# Designing a minibinder for a YdhG-like domain-containing protein from the Parcubacteria group

Target sequence: MRKPLTVSEYIAKAPQPAQAMLKKIRATIRAAAPKAKEGISYGMPYYSYKGRLAYFAAFKDHVSYFAMPGHSIKKTLSSQINPYQTGKSTLQFPFGSAVPVALLKKIVKTRIKENLIKAEKK

Starting minibinder: DEYEAEIRELFGEPLDNEEVNSEFRRLFRYYMAARERAEREGDAASEQAAAAAFERLLELSDEYEANQ

Folding the sequences together gives this model.
Amino acid sequence: MRKPLTVSEYIAKAPQPAQAMLKKIRATIRAAAPKAKEGISYGMPYYSYKGRLAYFAAFKDHVSYFAMPGHSIKKTLSSQINPYQTGKSTLQFPFGSAVPVALLKKIVKTRIKENLIKAEKK
Amino acid sequence: DEYEAEIRELFGEPLDNEEVNSEFRRLFRYYMAARERAEREGDAASEQAAAAAFERLLELSDEYEANQ
């Protein structure tokens, strides 16, 4: 199969059980980061604004969300992330489970703040 | 150069550090192979390998940034 060129195409080609979750994650990121660029990178949906914000991908029975590591995320959100965390900066959401929208918005907004601080230094 | 766009995306600049560049290329090739295998086979081992490799790529980017 041809690799998707857009997030819309990626979601349409994803396994049907994943599609609702992928749409929800997409909408959550876009609401938290309305100026972010959306695209496909490393074979998955990716978002950036003044730097990288997030990548996510559907697997067989879950979506993995690669929440770019950051000092503020580790310090302030770690207890809220723990139920979903499967790696140092990776969250997993089993198909059919609720997407933690408020938490994802906090993660995205925290990444934006870190990106803006970094951009001002150069 | 091969993977230049991917490097700029994670690191914000071309990599002139030979050790970091070499590690990135090894991890990225491994990630691509694991990702393609997971898409074809749907097996948990390939999915875990792809996710772990990508997480390591993000860590490499963070380590590079912290050392600048």
């Amino acid at each position: 199969m041809r690799k998707p060129l857009t997030v819309s195409e990626y979601i349409a080609k994803a396994p049907q059980p994943a599609q609702a979750m992928l749409k929800k994650i997409r909408a959550t990121i876009r609401a938290a980061a309305p100026k972010a660029k959306e695209g496909i990178s490393y074979g998955m949906p990716y978002y950036s604004y003044k730097g990288r914000l997030a990548y996510f991908a559907a697997f067989k029975d879950h979506v993995s969300y690669f929440a770019m590591p950051g000092h503020s995320i580790k310090k302030t959100l770690s207890s809220q992330i723990n139920p979903y965390q499967t790696g140092k900066s990776t969250l997993q959401f089993p198909f059919g489970s609720a997407v933690p929208v408020a938490l994802l918005k906090k993660i995205v907004k925290t990444r934006i703040k870190e990106n803006l601080i970094k951009a001002e230094k150069k | 150069d091969e993977y230049e766009a991917e490097i700029r995306e994670l690191f914000g600049e071309p990599l002139d550090n030979e050790e970091v560049n070499s590690e990135f290329r090894r991890l990225f090739r491994y990630y691509m192979a694991a990702r393609e295998r997971a898409e074809r086979e749907g097996d948990a081992a390939s999915e875990q390998a792809a996710a772990a490799a990508f997480e390591r790529l993000l860590e490499l980017s963070d380590e590079y940034e912290a050392n600048q």

All structures and outcomes here come from computation, not experiment.

## Variant 1

Q: Would Glu9→Asp, in the binder's first helix, be predicted to bind better or worse than the starting design, our first baseline?

A: Better, so it becomes the baseline. Glu9 hydrogen-bonds to target Ser41, Tyr46 and Tyr55. Asp9 gives up Tyr55 but keeps the Ser41 bond, nestles against Ser41 and Tyr46, and forms a backbone hydrogen bond with Tyr46. The shorter acid probably fits this polar spot more snugly.

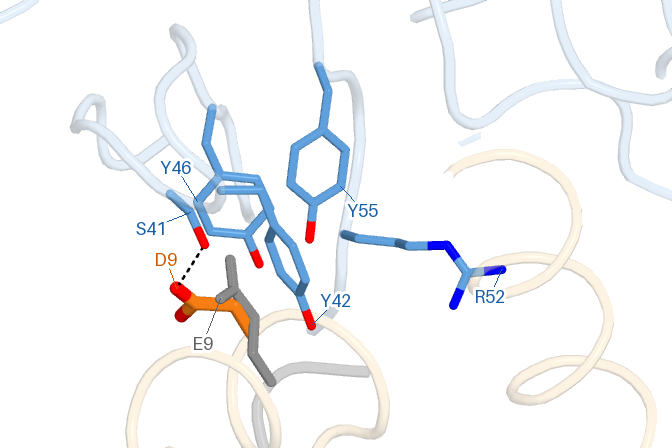
Glu9→Asp near target Ser41, Tyr46 and Tyr55, with the old side chain gray, the new one orange and target residues blue. These views use one predicted model apiece and draw its polar contacts as dashes; the text goes by what most predictions agree on, which may be fewer bonds.

## Variant 2

Q: If we introduce Glu6→Tyr in the first helix, should we expect improvement?

A: No, expect a large decline. Tyr6 still contacts target Tyr42, but binder Asp9 loses its hydrogen bonds to target Ser41 and Tyr46. The bulky ring may push this helix out of position.

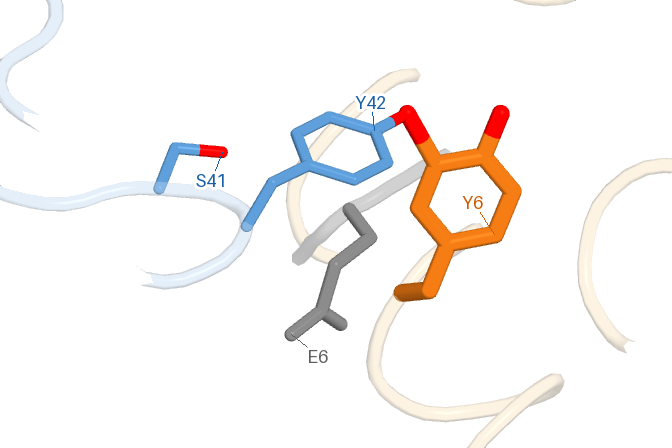
Glu6→Tyr beside target Ser41 and Tyr42.

## Variant 3

Q: Can I order Ala51→Ile, in the third helix, without worrying about losing predicted binding?

A: Yes, it should improve, and it joins Asp9 in the baseline. Ala51 touches only target Phe66, while Ile51 also reaches Phe59. The larger side chain plausibly fills space between these rings.

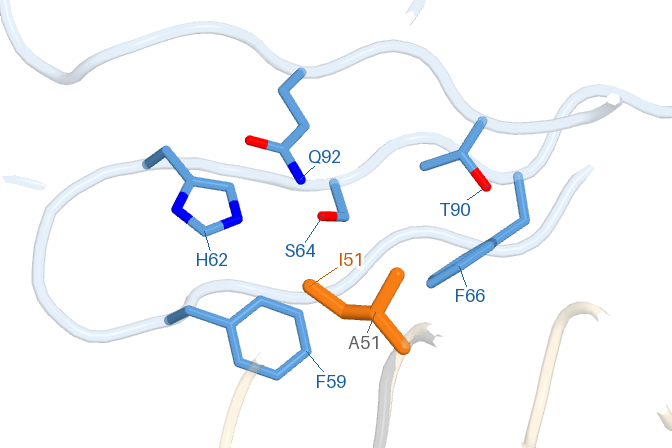
Ala51→Ile near target Phe59 and Phe66.

## Variant 4

Q: With Ile51 in place, would Glu6→Tyr bind better or worse than the baseline?

A: Far worse, the prediction says. Tyr6 again meets target Tyr42 while binder Asp9 loses its hydrogen bonds. A new salt bridge from binder Glu65 to target Arg52 evidently cannot compensate.

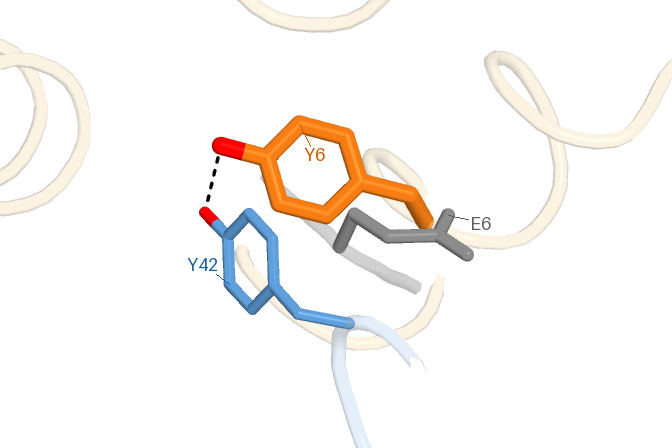
Glu6→Tyr with target Tyr42.

## Variant 5

Q: Should we expect Gln48→Leu, in the third helix, to improve the binder?

A: No, expect no meaningful change, so Gln48 stays. It only grazes target Gln92, and leucine finds no lasting partner, leaving little to gain or lose.

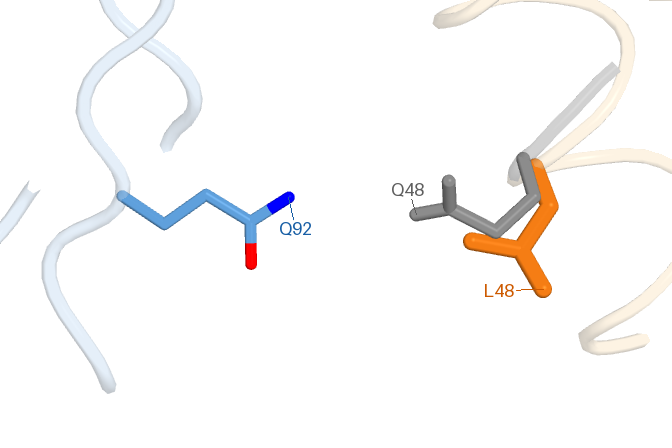
Gln48→Leu near target Gln92.

## Variant 6

Q: Can I order Leu57→Met, in the third helix, without risking predicted binding?

A: No, binding likely drops. Both side chains rest against target Tyr42, though binder Asp9 no longer packs against target Ser41. The contacts explain little; flexible methionine may support the Tyr42 ring less well than leucine does.

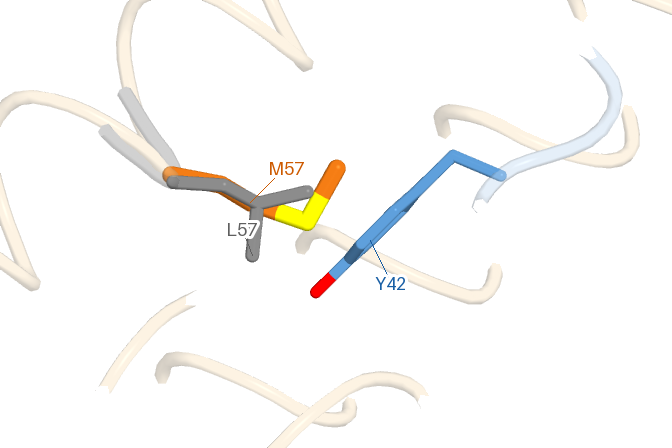
Leu57→Met against target Tyr42.

## Variant 7

Q: Would Glu65→Asp, near the binder's C-terminus, be predicted to bind better or worse?

A: Neither, and the baseline stands. Asp65 loses glutamate's packing against target Lys118 but preserves the salt bridge, suggesting that either acid's length will serve.

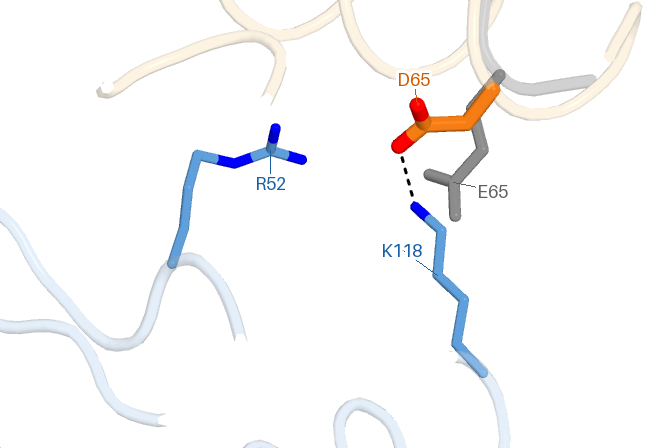
Glu65→Asp with target Arg52 and Lys118.

## Variant 8

Q: If we introduce Glu47→Met in the third helix, should we expect a gain?

A: No, expect a steep decline. Glu47 lies against target Phe59 and Lys60 and hydrogen-bonds to the Lys60 backbone. Met47 touches Phe59 and His62 but lets go of Lys60. That polar anchor apparently outweighs the cost of placing an acid near target Asp61.

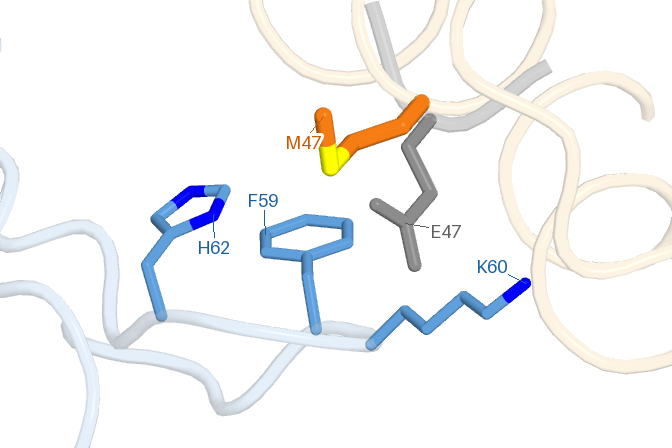
Glu47→Met among target Phe59, Lys60 and His62.

## Variant 9

Q: Is Phe28→Asp, in the second helix, safe to order as far as predicted binding goes?

A: No, binding probably weakens. Phe28 packs against target Tyr42, which Asp28 hardly reaches, and binder Tyr31 loses its hydrogen bond to the Tyr42 backbone. A small, charged side chain seems a poor substitute in this aromatic cluster.

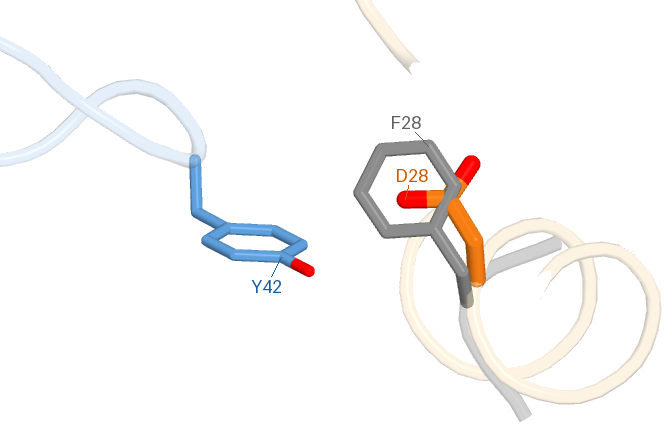
Phe28→Asp beside target Tyr42.

## Variant 10

Q: Would Ile51→Glu bind better or worse than the baseline?

A: About the same in the prediction, so Ile51 stays. Glu51 gives up target Phe66, keeps Phe59, and hydrogen-bonds to His62, Ser64 and Gln92. Polar bonds appear to offset the lost packing, so this site can accommodate either chemistry.

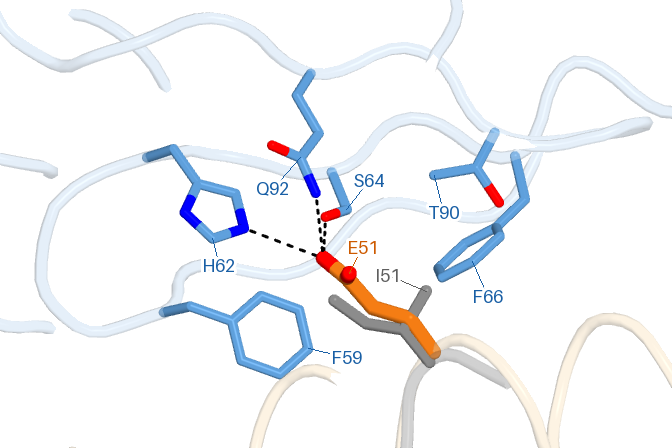
Ile51→Glu among target Phe59, His62, Ser64, Phe66 and Gln92.

## Variant 11

Q: Should we expect improvement from Leu58→Asp in the third helix?

A: No, expect a decline. Asp58 still touches target Met68 and adds a salt bridge to Arg52, but binder Glu6 and Asp9 lose hydrogen bonds to target Tyr42 and Ser41, respectively. Putting a charge against a greasy neighbor may cost more than the bridge returns.

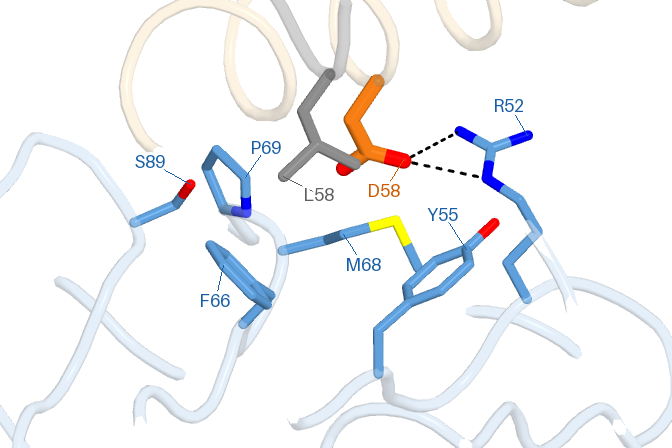
Leu58→Asp near target Arg52 and Met68.

## Variant 12

Q: Can I order Glu6→Ala without giving up predicted binding?

A: Yes, binding should hold steady, though the baseline keeps Glu6. Alanine retains both the packing and the backbone hydrogen bond with target Tyr42. The acid thus seems dispensable, and tyrosine's trouble is more likely its bulk.

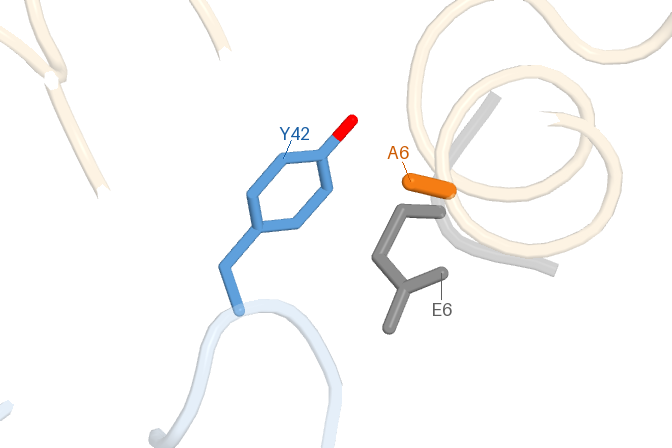
Glu6→Ala beside target Tyr42.

## Variant 13

Q: Would Glu47→Val be predicted to bind better or worse than the baseline?

A: Much worse. Val47 leaves target Phe59 and Lys60 and touches only His62. The binder shifts on the target, and its Asp9 parts from target Ser41. Like methionine, valine cannot hydrogen-bond to the Lys60 backbone, the likely shared cause.

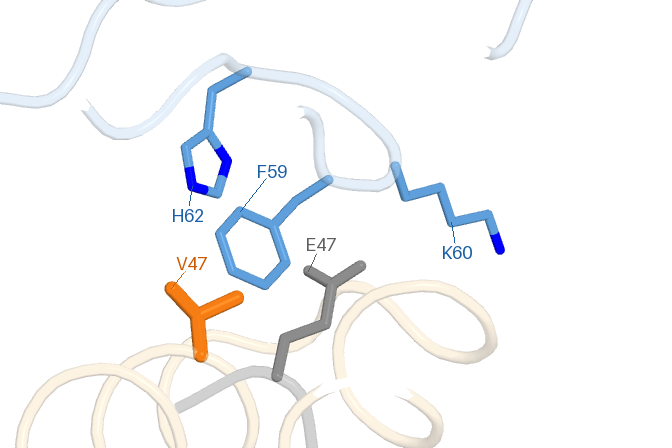
Glu47→Val near target Phe59, Lys60 and His62.

## Variant 14

Q: If we introduce Ala50→Gln in the third helix, should we expect the binder to improve?

A: Yes, a gain is expected, and Gln50 enters the baseline. Ala50 has no lasting target contact, whereas glutamine lies against target Phe59. Covering more of that ring seems to outweigh binder Phe24 losing touch with target Tyr42.

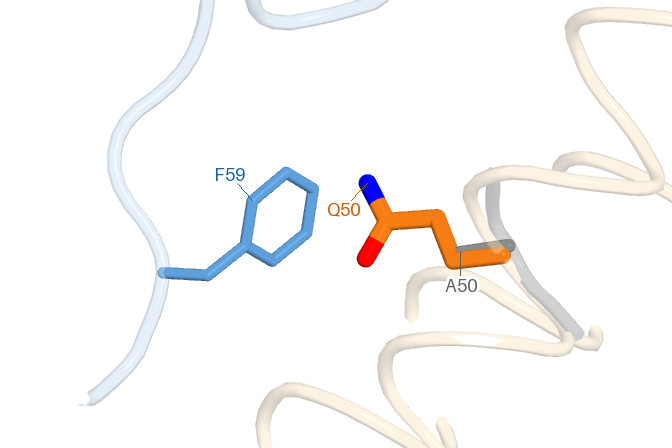
Ala50→Gln beside target Phe59.

## Variant 15

Q: Can I order Ala44→Arg, in the third helix, without a predicted loss?

A: Yes, binding should be about unchanged, so the mutation is not carried forward. Ala44 merely brushes target Lys60, while Arg44 forms a salt bridge with Asp61. Such a bridge at the interface's edge may earn little because water competes for both charges.

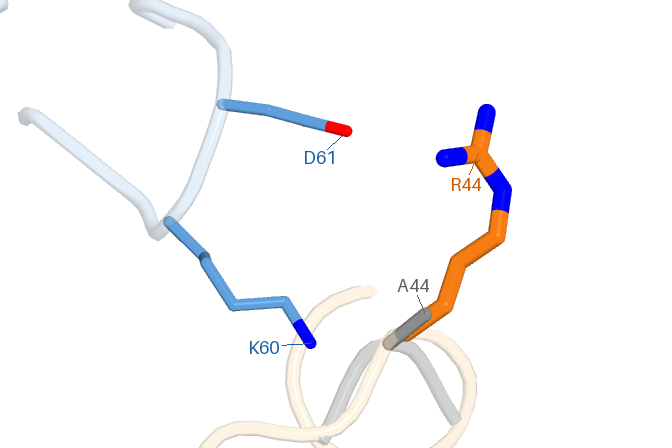
Ala44→Arg near target Lys60 and Asp61.

## Variant 16

Q: Would Leu57→Val bind better or worse than the baseline?

A: Far worse, by prediction. Val57 still touches target Tyr42, but binder Glu6 loses its backbone hydrogen bond to that residue and replaces Asp9 at target Ser41. Valine is shorter and less suited to helices. Taken with the methionine variant, this suggests that leucine's shape matters beyond its hydrophobicity.

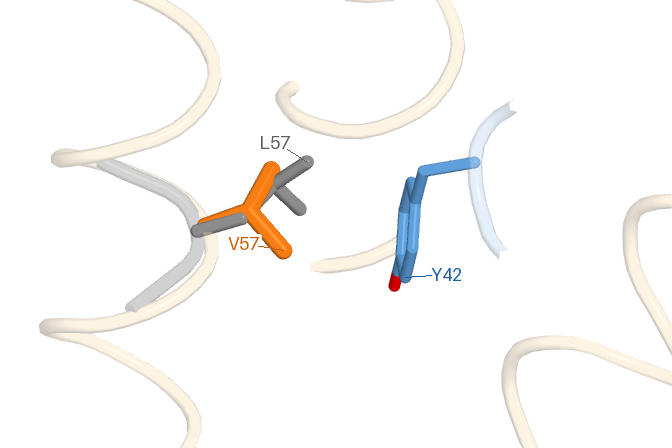
Leu57→Val against target Tyr42.

## Variant 17

Q: With Gln50 now present, should we expect Glu6→Tyr to help?

A: No, expect a large drop. Tyr6 contacts target Tyr42, but binder Asp9 once more loses its bonds to target Ser41 and Tyr46. The pattern holds on each baseline tested, pointing to a local problem of fit.

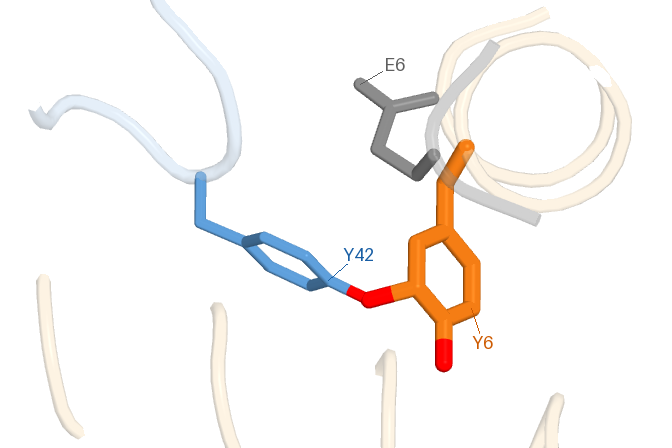
Glu6→Tyr next to target Tyr42.

## The final design

The best design carries Glu9→Asp + Ala50→Gln + Ala51→Ile. It is predicted to bind far better than the starting design, with a confidently modelled interface.

Final sequence: DEYEAEIRDLFGEPLDNEEVNSEFRRLFRYYMAARERAEREGDAASEQAQIAAFERLLELSDEYEANQ

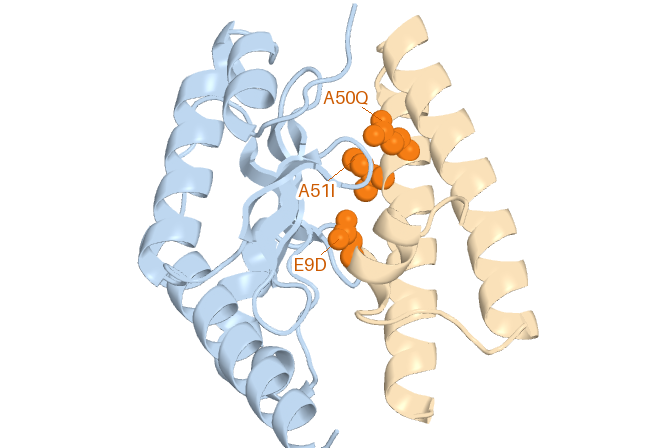
The final complex, with the target pale blue, the binder pale orange and the side chains that differ from the start as orange spheres.

## What this target wants

The predictions favor surrounding target Tyr42 with aromatic and hydrophobic side chains. Binder Phe28 and Leu57 outperform the replacements tried, while Leu10, Tyr31 and Phe54 also contact it but remain untested. Next to this cluster, they favor a short acid at binder position 9, bonded to target Ser41 and Tyr46, and glutamate or alanine at position 6.

Around target Phe59, they favor side chains with more reach than alanine: glutamine at binder position 50, and isoleucine or glutamate at 51. Binder Glu47 appears to anchor the target's Lys60 backbone, Leu58 suits target Phe66 and Met68, and either acid at position 65 pairs with target Lys118.

The predictions argue against tyrosine at binder position 6, aspartate at 28 or 58, methionine or valine at 47 or 57, and counting on an added salt bridge alone to strengthen binding.